# A nanobody against a DUF5666 domain-containing protein

The target was a DUF5666 domain-containing protein from an Acidobacteriota bacterium. Its binding site lay mainly on β-strands and neighbouring loops, where the binder, a nanobody, approached with CDR2 and CDR3.

Target sequence: MTRTLTAALVAVLTAGAAYAHHSYGAYYENQTITIEGTLETIRFANPHVIMTLRTDAQQLYTLEWQNLVQLRHGNVGPTTLKAGDRIVVIGSPPRDPSSHMITLLREISRPSDGWRWRRTTRQ

Starting binder: QVQLVESGGGLVQAGGSLRLSCAVSGRTVSSYAMGWFRQAPGKEREFVAGILRTSSRPYVADSAKGRFTISRDNAKNSVYLQMDSLKPEDTALYYCAALRDGIIINGPLDEYTAYWGQGTQVTVSS

The two are predicted to dock like this:
């Protein structure tokens, strides 16, 4: 009973903190994980473009990308990536691996056509 | 149960070459992203090279770029680390690792590592 209540409280607090860009404490901000999978969904909207990626192990990851202004400056639009694309993504892994959320994306590549996006140092 | 067995270590003179092997049992090698890590005495374990499950794109630490090559052989269920132009600072215990979902380049890896091998010693003399 008490462990369940504590877990629920922590999950709520960490979810709120994980959203704000200046509140990346739930992540290893100076670390990267490189994962590969098939893009399932993309919601191209503010405040962050959100994607889901399914690995070959059938694990679904949620990827938090940049906002629309930032992505437009990087020549990324709503049709740049689509469901079914196989991509390789580099970003900051969560401290709790079971959250399966990756943020602070540094690079996305699509091997099929050589397309690549890289995070600029200006934010 | 998955087991990783490294081999191919030894003593070699600077400038020489070694090929490390990591034999995987219990699962196919393509079930994991695979990595090589090393630990010198008194130092933290560090990333050397990694390879994704289905992509053959290698990831190599800056200290080893141009000198080390990682590869996978699905038929032999193995991962290899070709080490060329070896230097005394490459002396370490080298570990193969099966990584849960991807390659972790910096920092501790326990929560993202499914299995570790026992390691193979590489000693590079000047």
């Amino acid at each position: 009973m008490t462990r369940t209540l504590t877990a629920a409280l922590v999950a709520v607090l960490t979810a709120g903190a994980a959203y704000a860009h200046h509140s990346y404490g739930a992540y290893y901000e100076n670390q990267t994980i490189t994962i590969e999978g098939t893009l399932e969904t993309i919601r191209f909207a503010n405040p962050h473009v959100i994607m889901t990626l399914r690995t070959d192990a059938q694990q679904l990851y949620t990827l938090e990308w940049q906002n629309l202004v930032q992505l437009r400056h990087g020549n990324v639009g709503p049709t740049t990536l689509k469901a079914g694309d196989r991509i390789v993504v580099i970003g900051s892994p969560p401290r709790d691996p079971s959250s399966h959320m990756i943020t602070l994306l540094r690079e996305i590549s699509r091997p099929s056509d050589g397309w690549r996006w890289r995070r600029t140092t200006r934010q | 149960q998955v087991q990783l067995v490294e081999s191919g270590g030894g003593l070699v003179q600077a400038g020489g070459s070694l090929r490390l092997s990591c034999a995987v049992s219990g699962r196919t090698v393509s079930s994991y992203a695979m990595g090589w890590f090393r630990q010198a005495p008194g130092k933290e374990r560090e990333f050397v090279a990694g390879i994704l499950r289905t992509s053959s794109r290698p990831y190599v630490a800056d200290s080893a770029k141009g000198r080390f090559t990682i590869s996978r052989d699905n038929a032999k269920n193995s991962v290899y680390l070709q080490m060329d132009s070896l230097k005394p600072e490459d002396t370490a215990l080298y570990y193969c690792a099966a990584l849960r979902d991807g390659i972790i380049i910096n920092g501790p890896l326990d929560e993202y590592t499914a299995y570790w091998g026992q390691g193979t010693q590489v000693t590079v003399s000047s």

Every structure, gain and loss described here was a computational estimate, not a measurement. Residues are numbered sequentially along each chain, not by an antibody scheme. Each candidate was made from, and compared with, the best design so far, called the reference.

## 1. I103V+P108N

In the binder's CDR3, I103 grazed target I33 and T34, and P108 grazed target Q31. Predicted affinity increased following I103V+P108N, and this candidate became the reference.

V103 nestled against target I33 and I35, N108 stayed marginal, and binder D101 gained contact with target Q59. The shorter valine may have fitted the hydrophobic patch better, although the two mutations were not separated.

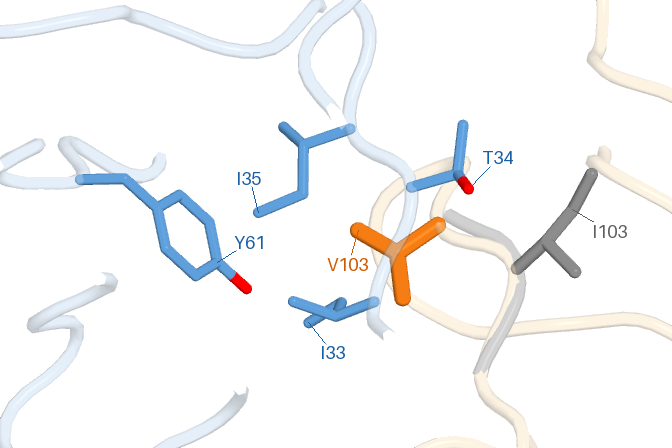
I103V with target I33, T34, I35 and Y61, showing the old side chain in gray, the new in orange and target residues in blue. Only one of the repeated predictions is pictured each time, with dashes for its possible hydrogen bonds; the text goes by what most predictions agree on, which may be fewer bonds.

## 2. I104E+N108L

Binder I104 shared a backbone-to-backbone hydrogen bond with target T34, while N108 brushed target Q31. The predicted outcome for I104E+N108L was a large loss.

No reliable bound arrangement emerged, so contacts could not explain it. A charge at position 104 may have been costly beside the paired backbones.

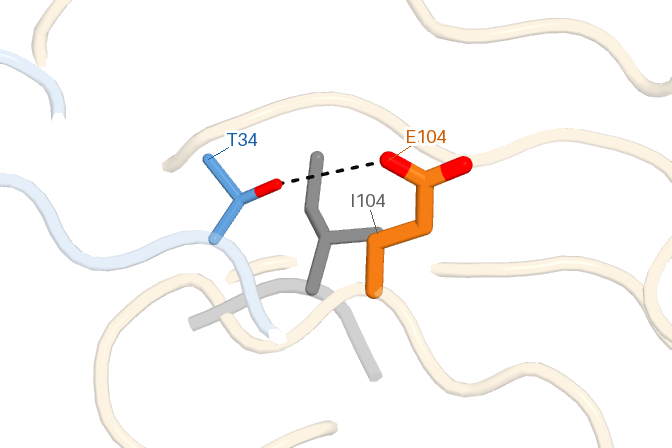
I104E with target T34.

## 3. T54S+E111G

T54, in the binder's CDR2, lightly touched target E36, and E111, in CDR3, rested on target P97. With T54S+E111G, the binder was expected to bind less strongly.

The pose shifted. S54 hydrogen-bonded to target E36 and R86, but G111 had no stable contact, and binder Y59 and D101 lost their earlier partners. The new bonds apparently did not repay the rearrangement.

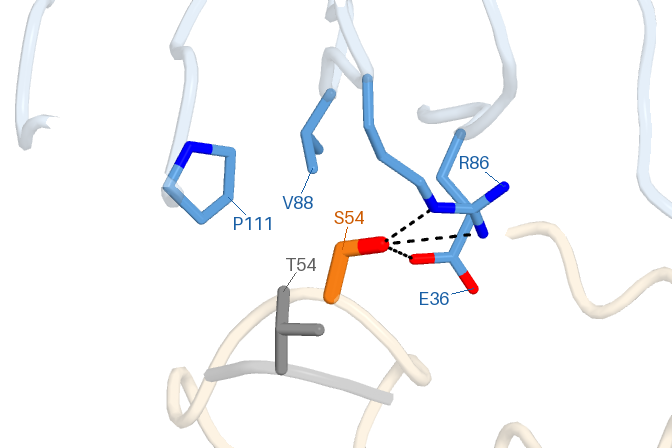
T54S with target E36, R86 and V88.

## 4. L52G+R57I

In CDR2, binder L52 lay against target T34, and R57 formed a salt bridge with target E107 while close to the like-charged target R116. On this prediction, L52G+R57I made binding much weaker.

G52 held no lasting contact, I57 only skimmed its neighbours, and several CDR3 contacts disappeared. Losing both a nonpolar contact and a charge pair probably outweighed any relief from repulsion.

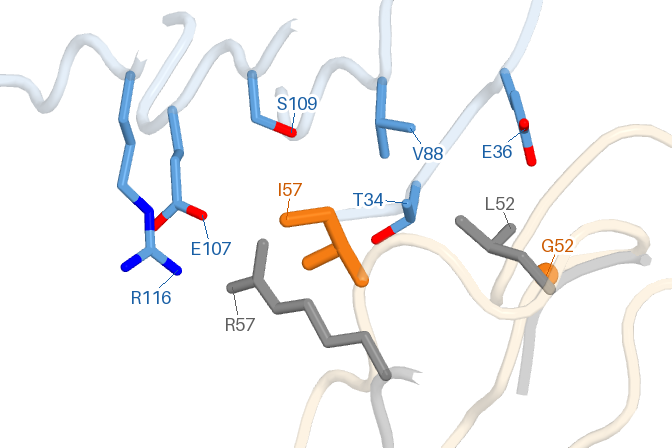
L52G+R57I with target T34, V88, E107 and R116.

## 5. D101E+I105L

Binder D101 touched target Q59 and hydrogen-bonded to target Y61, while I105 leaned on target I33 and P93. For modelled binding, D101E+I105L was harmful.

E101 kept the hydrogen bond, but L105 merely grazed target T32. Despite new hydrogen bonds elsewhere, moving the side-chain branch may have spoiled a hydrophobic fit.

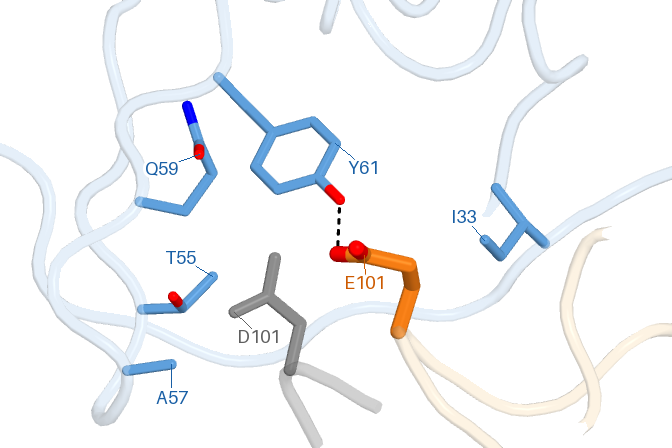
D101E with target T55, Q59 and Y61.

## 6. L52I+R53G

Binder L52 sat against target T34, and its neighbour R53 formed a salt bridge with target D56. Computed affinity decreased following L52I+R53G.

I52 met target I35 instead, and G53 scarcely reached target D56. Binder R57 switched its salt bridge from target E107 to E36, suggesting that CDR2 had settled into a less favourable arrangement.

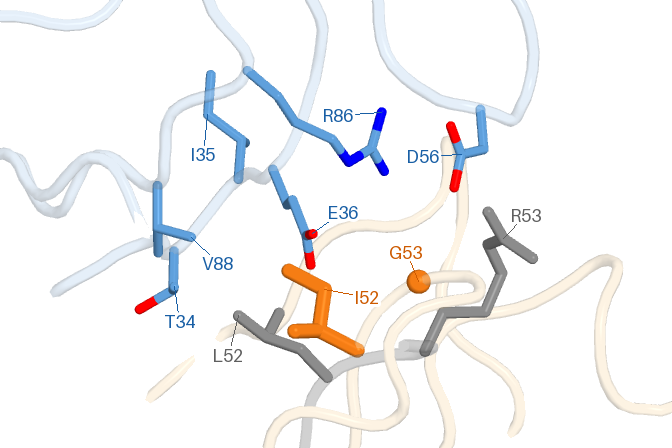
L52I+R53G with target T34, I35, E36 and D56.

## 7. L52D+R53F

The same binder residues, L52 on target T34 and R53 paired with target D56, were changed again. The predicted result of L52D+R53F was a heavy loss.

The complex could not be modelled with confidence. Adding a negative charge and removing a positive one plausibly disfavoured approach to the acidic target E36 and D56.

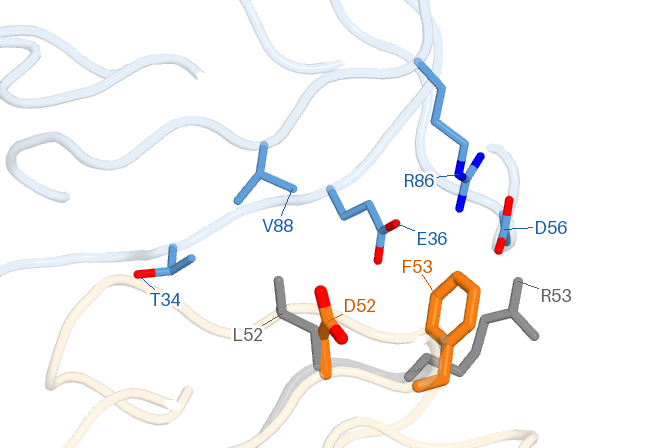
L52D+R53F, laid onto the earlier design's pose, with target T34, E36 and D56.

## 8. R57K+I105M

Binder R57 paired with target E107, and I105 contacted target I33 and P93. Carrying R57K+I105M, the binder was expected to bind far less strongly.

K57 found no stable partner, and M105 only brushed target T32 and I33. Preserving charge and hydrophobicity was apparently insufficient without the reach of arginine or the shape of isoleucine.

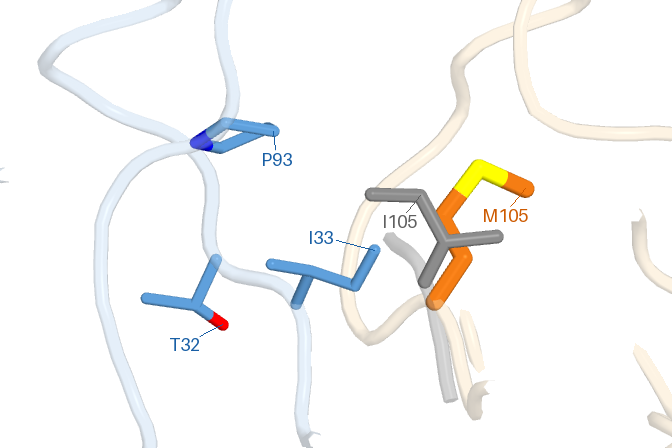
I105M with target T32, I33 and P93.

## 9. S56G

S56, in the binder's CDR2, had no persistent contact with the target. In the prediction, S56G made binding stronger, and it entered the reference.

G56 made no contact either, but its neighbours adjusted. Binder L52 and S55 engaged target E36, T54 hydrogen-bonded to target D56, and R57 moved away from target R116, although R53 lost its salt bridge. Glycine's backbone freedom probably let the loop seat better.

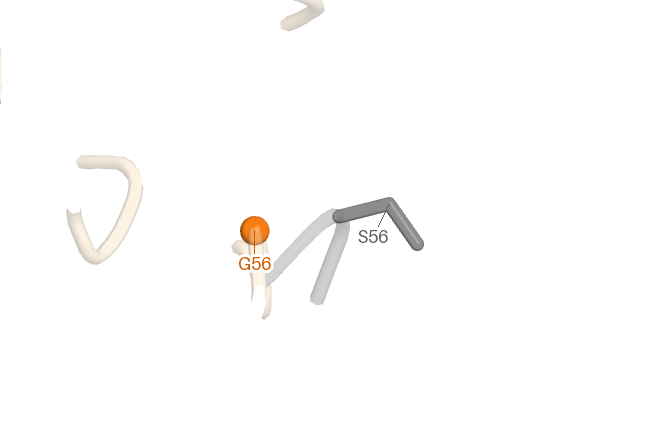
S56G, with no target residue close enough to be drawn.

## 10. T54Y

Binder T54 now hydrogen-bonded to target D56 and, through the backbone, to target E36. For predicted binding, T54Y was very harmful.

Y54 kept the backbone bond and touched target E36, D56 and R86, but the bond to D56 vanished, as did binder R53's contact there. The ring was probably too bulky for a place suited to a small hydroxyl side chain.

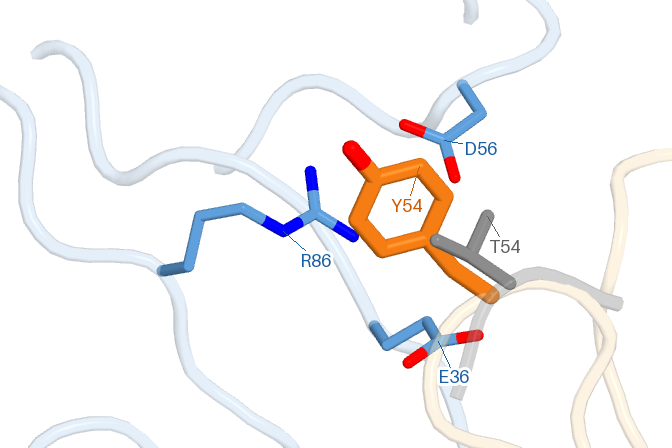
T54Y with target E36, D56 and R86.

## 11. T54S+D101A

Binder T54 linked target E36 and D56, while D101 engaged target T55, Q59 and Y61. Predicted affinity fell sharply following T54S+D101A.

S54 retained the hydrogen bond to target D56 but not the backbone bond to E36, and A101 kept only faint contacts. Thinning two polar attachments at once could explain the result.

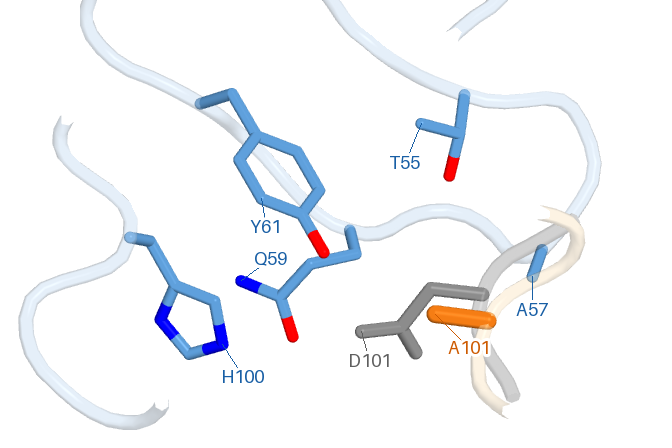
D101A with target T55, Q59 and Y61.

## 12. L52P+R57L

Binder L52 covered target T34, E36 and V88, and R57 hydrogen-bonded to target S109. The computed outcome for L52P+R57L was a large loss.

P52 just reached target E36, L57 made no regular contact, and binder V103 left target I33 and I35. Proline may have distorted CDR2, while leucine could not replace arginine's hydrogen bond.

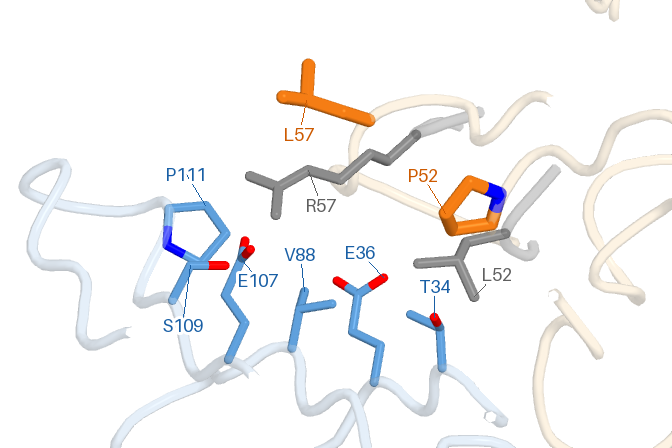
L52P+R57L with target T34, E36, V88 and S109.

## 13. Y59I+E111G

Binder Y59, in CDR2, lay across target T34 and I90, and E111 rested on target P97. With Y59I+E111G, the binder was expected to bind more strongly, and it became the reference.

I59 kept contact with target T34, G111 grazed target P97, and binder N108 gained a hydrogen bond to target Y28. Binder D101 lost target Q59 and Y61, and I105 lost target P93, so contacts did not fully explain the gain. E111G had also appeared in the less favourable candidate 3, suggesting that its context mattered.

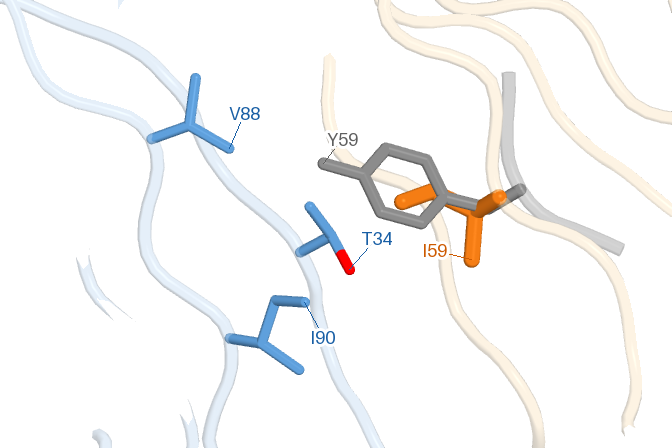
Y59I with target T34, V88 and I90.

## 14. Y112L

Y112, in the binder's CDR3, spanned target I33 and P97. By this estimate, Y112L made binding much weaker.

L112 retained only target P97. Leucine probably lacked the length and flat face needed to cover both nonpolar residues.

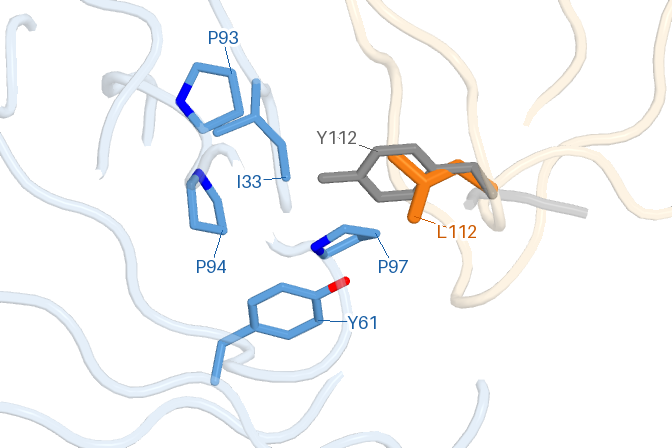
Y112L with target I33, P93 and P97.

## 15. I105A

Binder I105 pressed against target I33. For modelled binding, I105A was severely harmful.

A105 made only glancing contact with target T32 and I33. As with leucine and methionine earlier, the fit to I33 faded, suggesting a need for isoleucine's particular shape.

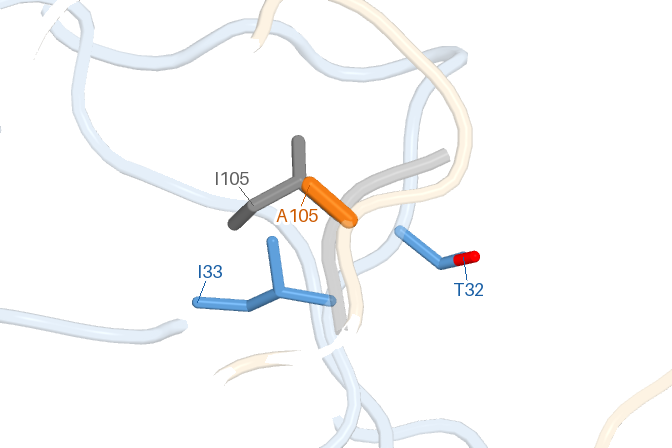
I105A with target T32 and I33.

## 16. L52H+I104N

Binder L52 contacted target T34, E36 and V88, and I104 paired its backbone with target T34. Predicted affinity decreased greatly following L52H+I104N.

Both new residues touched the target only lightly. The backbone pairing at 104 was lost, along with the backbone bonds from binder R53 and T54 to target E36. These polar replacements appeared to loosen both loops.

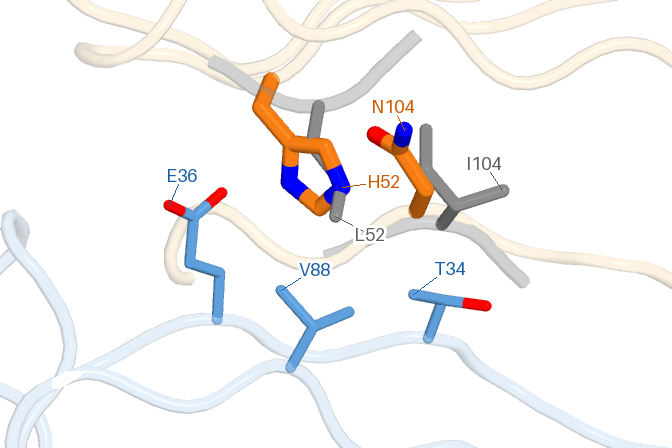
L52H+I104N with target T34, E36 and V88.

## What the target favoured

The best design was candidate 13, carrying S56G+Y59I+I103V+P108N+E111G. Its interface was modelled with confidence, and its predicted binding was far better than at the start.

Final binder: QVQLVESGGGLVQAGGSLRLSCAVSGRTVSSYAMGWFRQAPGKEREFVAGILRTSGRPIVADSAKGRFTISRDNAKNSVYLQMDSLKPEDTALYYCAALRDGVIINGNLDGYTAYWGQGTQVTVSS

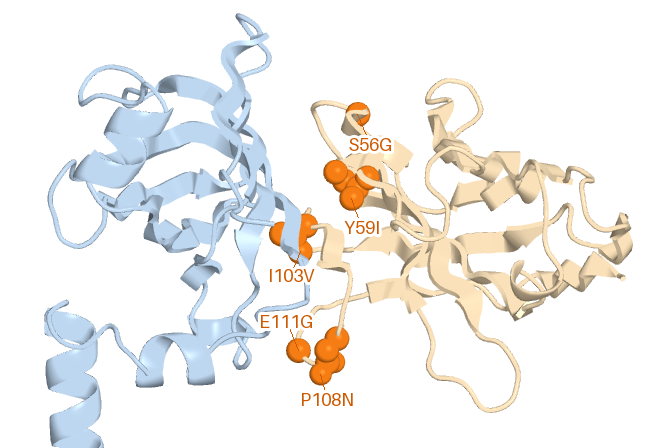
The final complex, with the target in pale blue, the binder in pale orange and side chains that differ from the start as orange spheres.

The predictions favoured a CDR3 running along the target's strand, with binder I104 and N106 pairing backbones with target T34 and T32. Around target I33 they favoured closely fitted nonpolar side chains: valine at binder position 103, isoleucine at 105 and an aromatic tyrosine at 112. Binder N108 added a hydrogen bond to target Y28.

In CDR2, they favoured leucine at 52 and isoleucine at 59 against target T34, with binder R53, T54 and S55 hydrogen-bonding to target E36. A small threonine at 54 suited target D56, glycine at 56 appeared to help the loop settle, and arginine at 57 reached target E107 and S109.

The clearest things to avoid, each tested alone, were a bulky ring at binder position 54 and smaller side chains at 105 or 112. Replacing binder L52, R53, R57 or I104 also always accompanied weaker predicted binding, but only in paired mutations, so their individual importance remained an inference.